Scientist: This site on Escherichia coli BolA, a DNA-binding transcriptional regulator, asks a binder to cover hydrophobic side chains, accommodate nearby arginines and hydrogen-bond to a strand edge.

The target sequence is: MMIRERIEEKLRAAFQPVFLEVVDESYRHNVPAGSESHFKVVLVSDRFTGERFLNRHRMIYSTLAEELSTTVHALALHTYTIKEWEGLQDTVFASPPCRGAGSIA

The starting minibinder is: QNPNVIIEFFEEDGYEMVYAEADSIEEAFDALDEEGIEASDGSELIRKKDGRYALIIRRRRQQ

Predicted starting complex, target first:
């Protein structure tokens, strides 16, 4: 099973998202020292309503602890409640700083 | 109180950024929790070459 597919499967099971995007961004940059596995996750779930921000991210990184200790080198998370997502929908699609997300020197 | 945990603050594009480095993911989060740090957008977790973890959190200005 591909790592991306495993991440998707685990996050769907744990958070039942209304939207989930898992992107392999490894090709974009020479992130320090030849890192090979870069992922970005956008996860929209009503499970985050009422949760402290740090707890949302802790739960996700904890769910993926095995991957983060072995094959995944970097994982960027963007989490939203449904309300937050509706307010940012065009920003994520229409005007992301496309090159900014990967311009780490 | 944990000498292996580093927390640093910096600014990027009007956001206050928090950098937490620790020997484990849990220690990084525990340290942020103990400091009462809140965040509002995204994070990135990086496993460094030395095996430590760096957690970068974006937050809006504190009230």
């Amino acid at each position: 099973m591909m790592i991306r597919e495993r991440i998707e499967e685990k996050l769907r099971a744990a958070f039942q998202p209304v939207f989930l995007e898992v992107v392999d961004e490894s090709y974009r940059h020479n992130v320090p020292a030849g890192s090979e596995s870069h992922f970005k996750v956008v996860l929209v779930s009503d499970r985050f309503t009422g949760e402290r921000f740090l707890n949302r991210h802790r739960m996700i990184y904890s769910t993926l602890a095995e991957e983060l200790s072995t094959t995944v080198h970097a994982l960027a998370l963007h989490t939203y409640t449904i309300k937050e997502w509706e307010g940012l929908q065009d920003t994520v699609f229409a005007s992301p700083p496309c090159r900014g997300a990967g311009s780490i020197a | 109180q944990n000498p292996n945990v580093i927390i640093e603050f910096f600014e990027e594009d009007g956001y206050e950024m928090v950098y937490a480095e620790a020997d484990s993911i849990e220690e990084a989060f525990d340290a942020l929790d103990e400091e009462g740090i809140e965040a509002s957008d995204g994070s990135e977790l990086i496993r460094k070459k030395d095996g430590r973890y760096a957690l970068i959190i974006r937050r809006r200005r504190q009230q």

How do they meet?

Colleague: All structures and binding outcomes here are computed predictions, not measurements. On the binder's first helix, Phe29 lies against target Leu54, His57, Arg58 and Tyr61, while Asp30 and Asp33 pair with target arginines. The binder's third strand joins the target's backbone through Ser43, Leu45 and Arg47.

Scientist: Is D41L an improvement or a regression in binding?

Colleague: A predicted improvement, so it becomes the baseline. In this binder loop, both aspartate and leucine only graze target Phe53 and His78, so the contacts don't explain the gain.

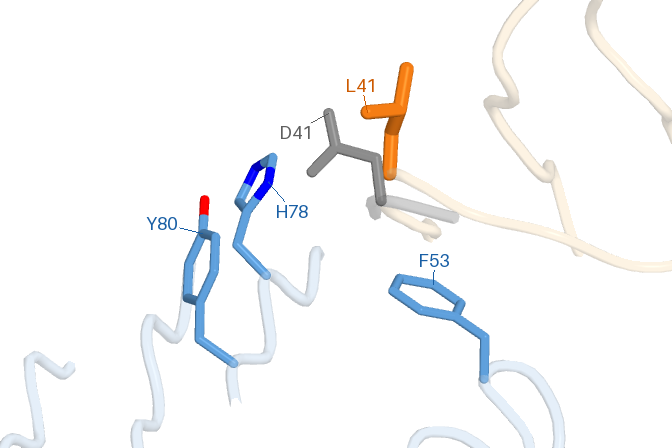
D41L beside target Phe53, His78 and Tyr80, with the old side chain gray, the new one orange and target residues blue. Dashes in these pictures mark polar contacts in a single prediction; some don't hold up in repeat predictions, and the text doesn't count them.

Scientist: How does a candidate with S40M, S43W, E44I and L45Y rank against the baseline?

Colleague: Far below it in predicted binding. Binder Trp43 meets target Phe53 and Leu54 but loses serine's hydrogen bond to Tyr61. Binder Tyr45 loses a backbone bond to that tyrosine, Ile44 leaves target Ala76 for Cys98, and Met40 stays peripheral. The binder shifts, suggesting too much bulk on the strand, though no mutation is isolated.

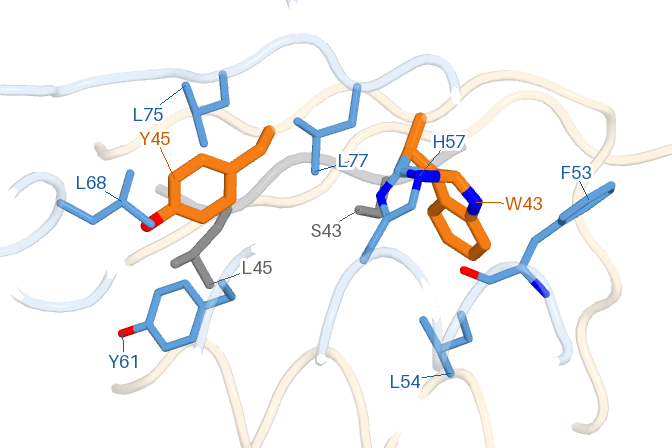
S43W and L45Y among target Phe53, Leu54, His57, Tyr61 and Leu68.

Scientist: Would you expect S43A to destabilise the complex?

Colleague: Yes, the predicted loss is large. Binder Ala43 keeps the backbone pairing with target Leu77 and touches Phe53, but serine's hydrogen bonds to target His57 and Tyr61 disappear, as does binder Leu45's bond to Tyr61. With these neighbouring residues, apparently nothing compensates for the missing hydroxyl.

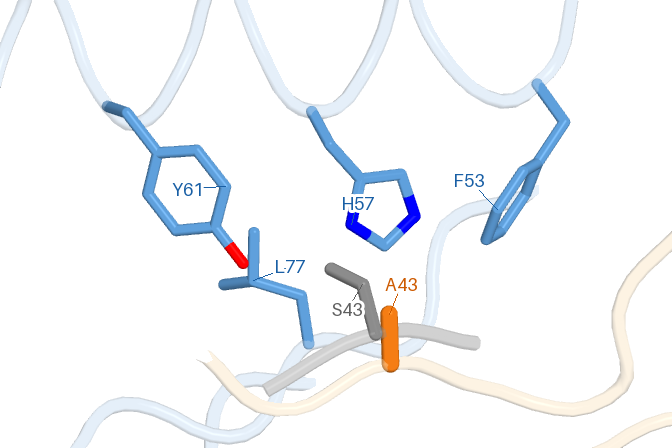
S43A with target Phe53, His57, Tyr61 and Leu77.

Scientist: Sort A28L, S40V, L41D and S43G, taken together: stronger binder, weaker binder or no change.

Colleague: Weaker, as modelled. Binder Gly43 retains only its backbone bond to target Leu77. Losing contact with target His57 and Tyr61 there may outweigh binder Asp41's new hydrogen bonds to target His78 and Thr79. Binder Leu28 and Val40 make little or no contact.

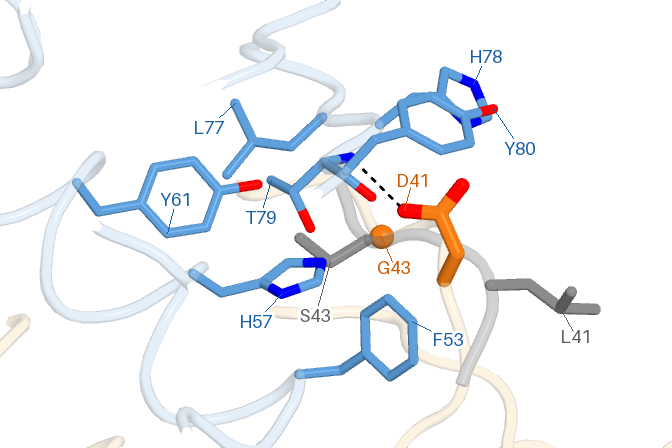
S43G and L41D near target His57, Tyr61, Leu77, His78 and Thr79.

Scientist: Is the R47S candidate a better binder than the baseline?

Colleague: No, they are predicted to be on par, so binder Arg47 stays. Serine gives up hydrogen bonds to the backbone of target Thr70 and Val72 but keeps those to Leu68 and His73, which may be enough at this end of the strand.

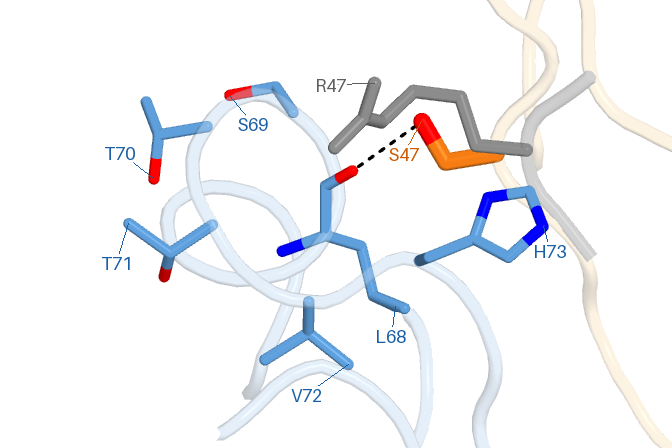
R47S beside the target stretch from Leu68 to His73.

Scientist: If the binder carried L41R, S43A and E44L, would binding get stronger?

Colleague: Yes, it is predicted to strengthen, and all three enter the baseline. Where leucine hardly made contact, binder Arg41 lies against target Phe53, His78, Thr79 and Tyr80, bonds to Thr79's backbone and forms a salt bridge with Glu84, despite target Arg56 nearby. Binder Ala43 now rests on target His57 and Tyr61, and Leu44 keeps the contact with target Ala76. Arginine's long chain and charged tip seem to suit this aromatic and acidic patch, but the gain belongs to the combination. S43A, costly alone, evidently depends on its neighbours.

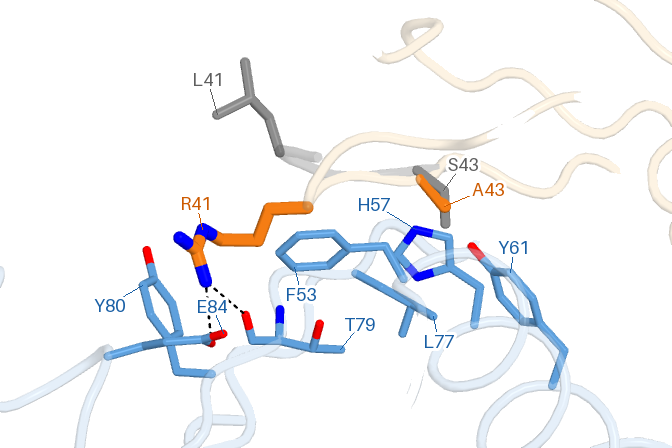
S43A and L41R with target Phe53, His57, Tyr61, Thr79, Tyr80 and Glu84.

Scientist: Does A39N count as an improvement or a regression?

Colleague: A large predicted regression. Binder Ala39 sits against target Leu54, whereas asparagine only brushes Phe53, and binder Arg41 loses touch with target His78. A polar amide probably fits poorly against this hydrophobic surface.

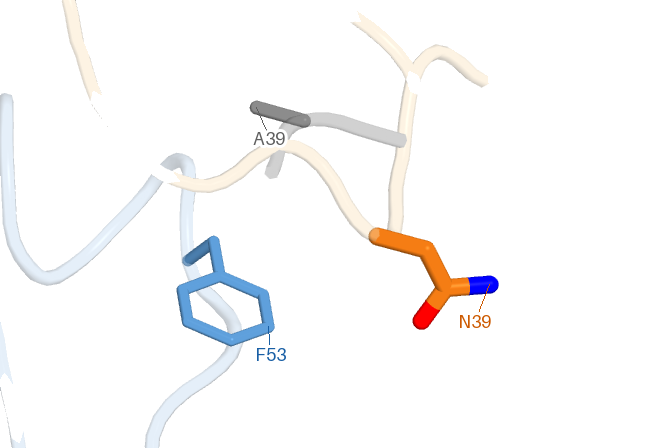
A39N near target Phe53, with the old binder laid onto the new pose.

Scientist: Where does the combination of E26N, A39N, G42Y and A43W rank?

Colleague: Far below the baseline, by prediction. Binder Asn26 loses the salt bridge to target Arg58 and the hydrogen bond to Ser62. Binder Tyr42 trades a backbone bond to target His57 for contact with Ala76 and His78, while binder Trp43 exchanges target Tyr61 for Leu54. A39N again removes a Leu54 contact and is already damaging alone, so the others' share is unclear.

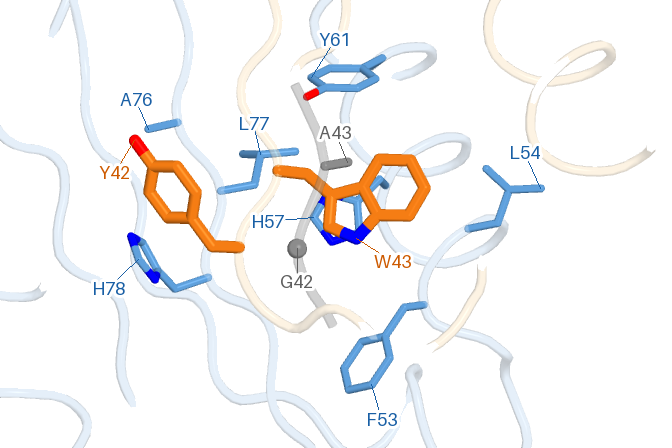
A43W and G42Y among target Leu54, His57, Tyr61, Ala76 and His78.

Scientist: Would E26D, S40G, G42T and I57L together destabilise the complex?

Colleague: No, it is predicted to be slightly stabilised, and this becomes the baseline. Binder Asp26 keeps the salt bridge to target Arg58 but loses Ser62. Binder Thr42 swaps a backbone bond to target His57 for packing against His78, while binder Gly40 preserves its own bond to His57. Binder Leu57 remains marginal. The small gain can't be assigned to one mutation.

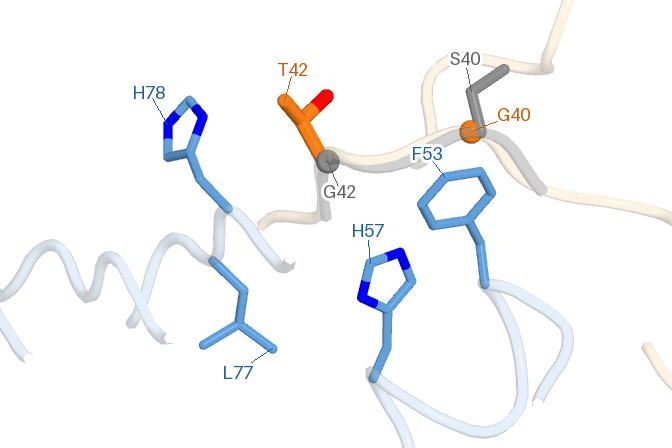
G42T and S40G with target Phe53, His57, Leu77 and His78.

Scientist: Which bin takes A20V, D33E and R41Q: stronger, weaker or unchanged?

Colleague: Slightly weaker, as computed. Binder Gln41 still reaches target Phe53, Tyr80 and the Thr79 backbone, but loses His78 and, being neutral, the Glu84 salt bridge. Binder Glu33 keeps target Arg58 but releases Arg52, and binder Val20 is off the interface. Either lost charge pair could contribute.

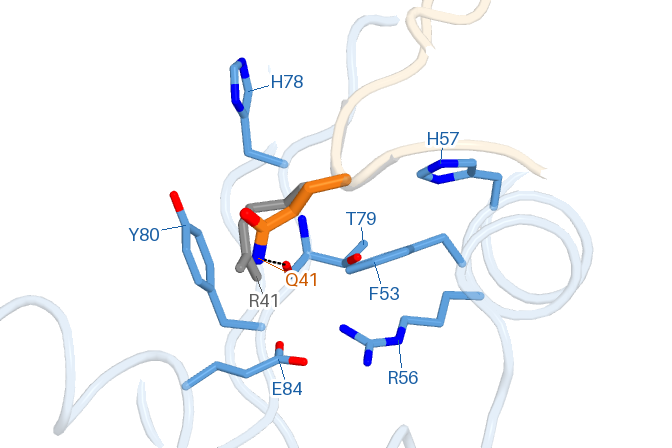
R41Q beside target Phe53, His78, Thr79, Tyr80 and Glu84.

Scientist: Does L32A make a better binder?

Colleague: No, predicted binding is on par, and leucine stays. Shortening this helix side chain removes most of its contact with target Leu54, but binder Asp33 and Leu57 now lean on that residue, perhaps compensating.

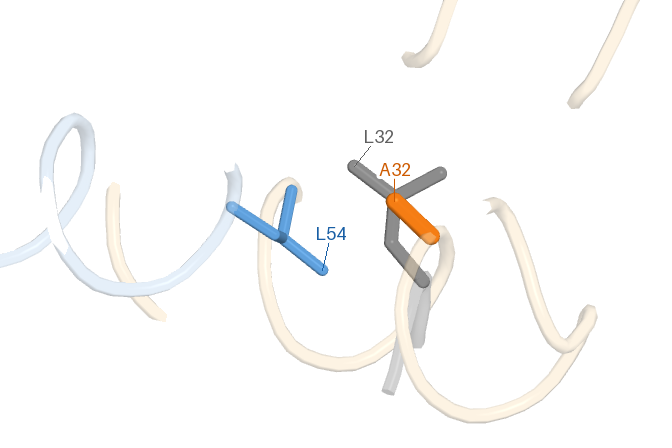
L32A next to target Leu54.

Scientist: With D26E, R41D and A43G, would binding get stronger?

Colleague: No, it is expected to weaken. Binder Glu26 still pairs with target Arg58. Binder Asp41 keeps target Phe53 and Tyr80, but an acid cannot form the Glu84 salt bridge, and binder Gly43 lacks the methyl that met target His57 and Tyr61. Both losses are plausible causes.

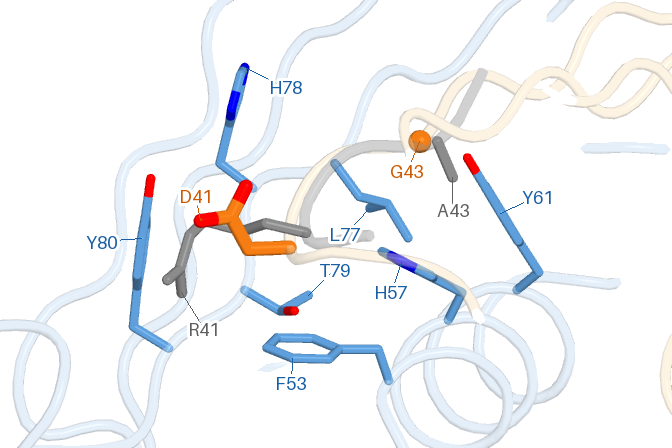
R41D and A43G with target Phe53, His57, Tyr61, Thr79 and Tyr80.

Scientist: Is D26E alone an improvement or a regression?

Colleague: Neither, in the predictions, so binder Asp26 stays. Either acid reaches target Arg58, suggesting that length matters little here. That points to R41D, A43G or both in the previous candidate.

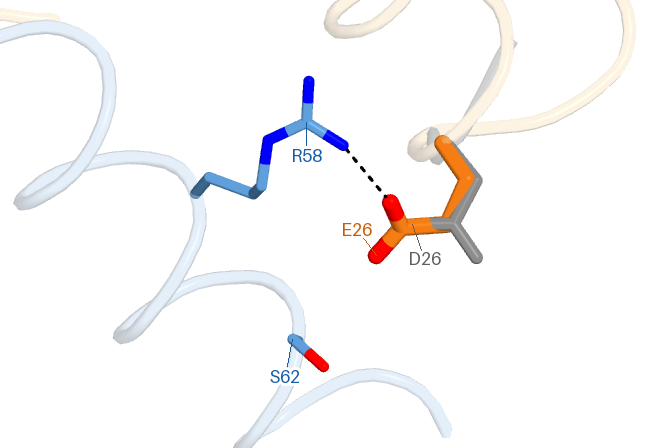
D26E near target Arg58 and Ser62.

Scientist: How should G40Y, R47S and R60I together be ranked?

Colleague: Below the baseline in modelled binding. Binder Tyr40 keeps the backbone bond to target His57, Ser47 loses the bond to target Thr70, and Ile60 now skims target Phe53. Binder Arg41 also stops packing against target His78 and Thr79. That indirect loss may matter, since R47S alone is neutral on an earlier baseline.

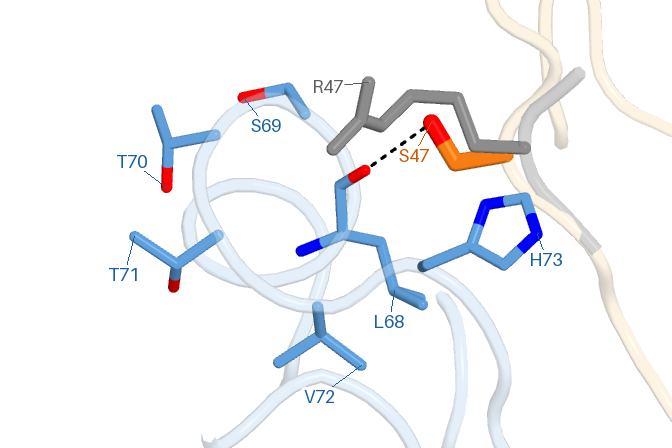
R47S with target Leu68, Thr70, Val72 and His73.

Scientist: Would you expect V5A, D33E, R41Q and R59Y to destabilise the complex?

Colleague: Yes, it is predicted to be less stable. Binder Gln41 reaches target Glu84 with a hydrogen bond in place of the salt bridge and loses His78. Binder Glu33 holds target Arg52 and touches Leu54, but lets go of Arg58. Binder positions 5 and 59 make no lasting contact either way. Neutral hydrogen bonds may not fully replace charge pairing.

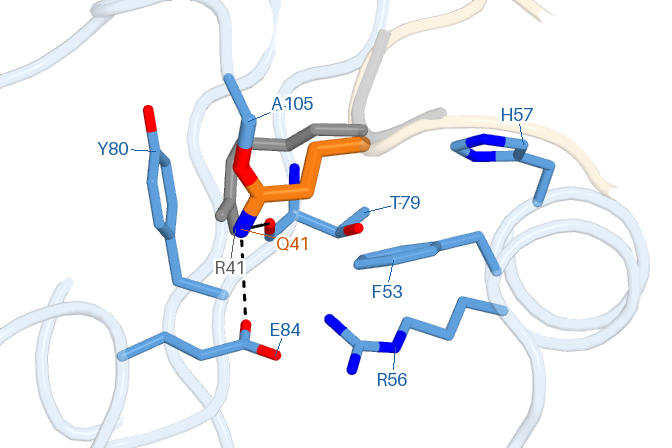
R41Q among target Phe53, Thr79, Tyr80, Glu84 and Ala105.

Scientist: Sort G40L: stronger, weaker or no change.

Colleague: No predicted change, and glycine stays. This binder loop position bonds to target His57 through its backbone, which leucine supplies as well.

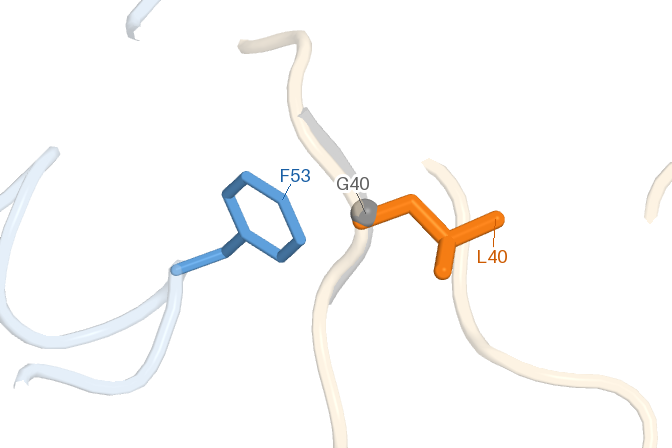
G40L near target Phe53.

Scientist: Is a candidate with L32A, D33E and R41Q a better binder than the baseline?

Colleague: No, it is predicted to be poorer. Binder Ala32 still touches target Leu54, and binder Glu33 keeps target Arg52 but not Arg58. Binder Gln41 gains a hydrogen bond to target Tyr80, yet again lacks the His78 contact and Glu84 salt bridge, a recurring loss that may explain the result.

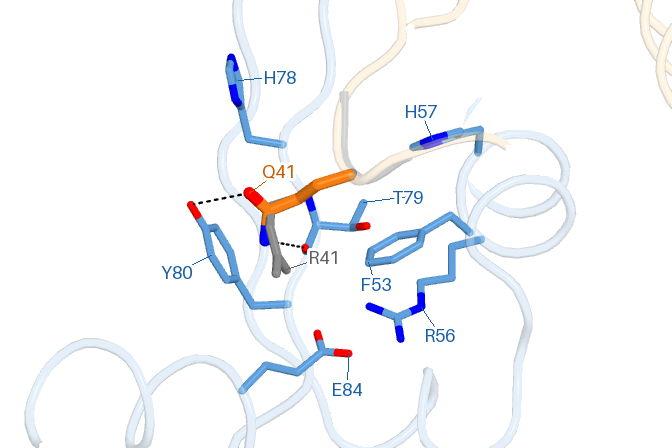
R41Q with target Phe53, His78, Thr79, Tyr80 and Glu84.

Scientist: If the binder carried only D33E, would binding get stronger?

Colleague: No, it is expected to stay about the same, so binder Asp33 remains. Glutamate keeps target Arg58 and loses Arg52 at no evident cost. With L32A also neutral alone, R41Q is the likeliest liability in the candidates carrying it, although it never appears by itself.

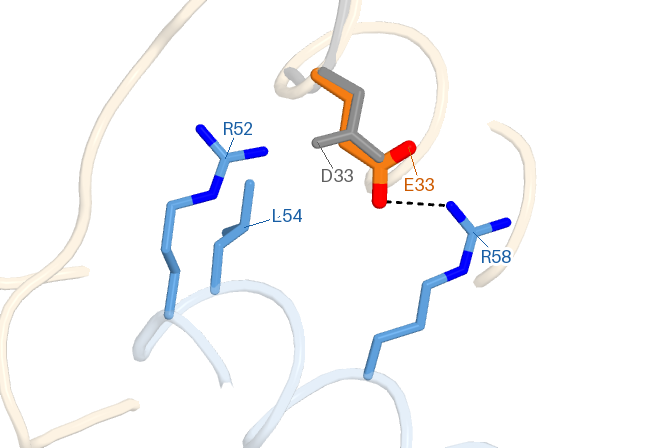
D33E beside target Arg52, Leu54 and Arg58.

Scientist: Which design is best overall?

Colleague: The one carrying E26D, S40G, D41R, G42T, S43A, E44L and I57L relative to the start. Its predicted binding is far better than the starting design's, and its interface is modelled with confidence.

Its sequence is: QNPNVIIEFFEEDGYEMVYAEADSIDEAFDALDEEGIEAGRTALLIRKKDGRYALILRRRRQQ

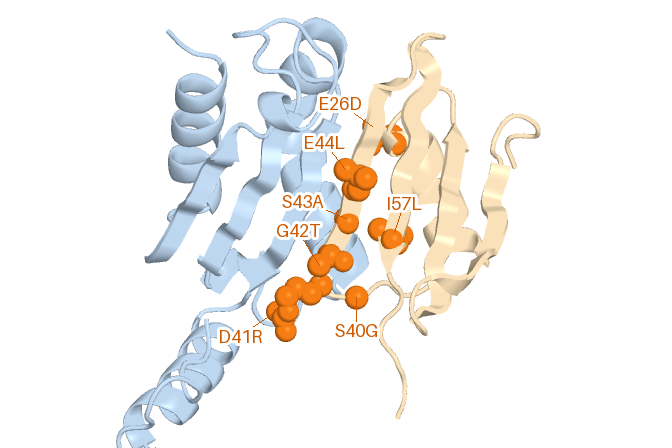
The whole final complex, with the target pale blue, the binder pale orange and side chains that differ from the start as orange spheres.

Scientist: What does this target want from a binder?

Colleague: The predictions favor a binder strand whose positions 43, 45 and 47 pair with the backbone of target Leu77, Leu75 and His73. Alongside it, hydrophobic binder residues Ile25, Phe29 and Leu45 cover target Leu54, Tyr61 and Leu68. Acids at binder positions 26, 30 and 33 meet target Arg58 and Arg52, with either aspartate or glutamate serving at 26 and 33.

They also favor binder Arg41, reaching across target Phe53 and Tyr80 to Glu84, together with binder Ala43 and Leu44, plus a small nonpolar residue at 39. Binder positions 32, 40 and 47 each tolerate the single substitution tried, though that is no guarantee in combinations.

The clearest things to avoid in the binder are asparagine at 39 and alanine at 43 without its accompanying mutations. Candidates with glycine or tryptophan at 43, or with glutamine or aspartate replacing Arg41, are also predicted to bind less well, though that evidence comes only from combined mutations.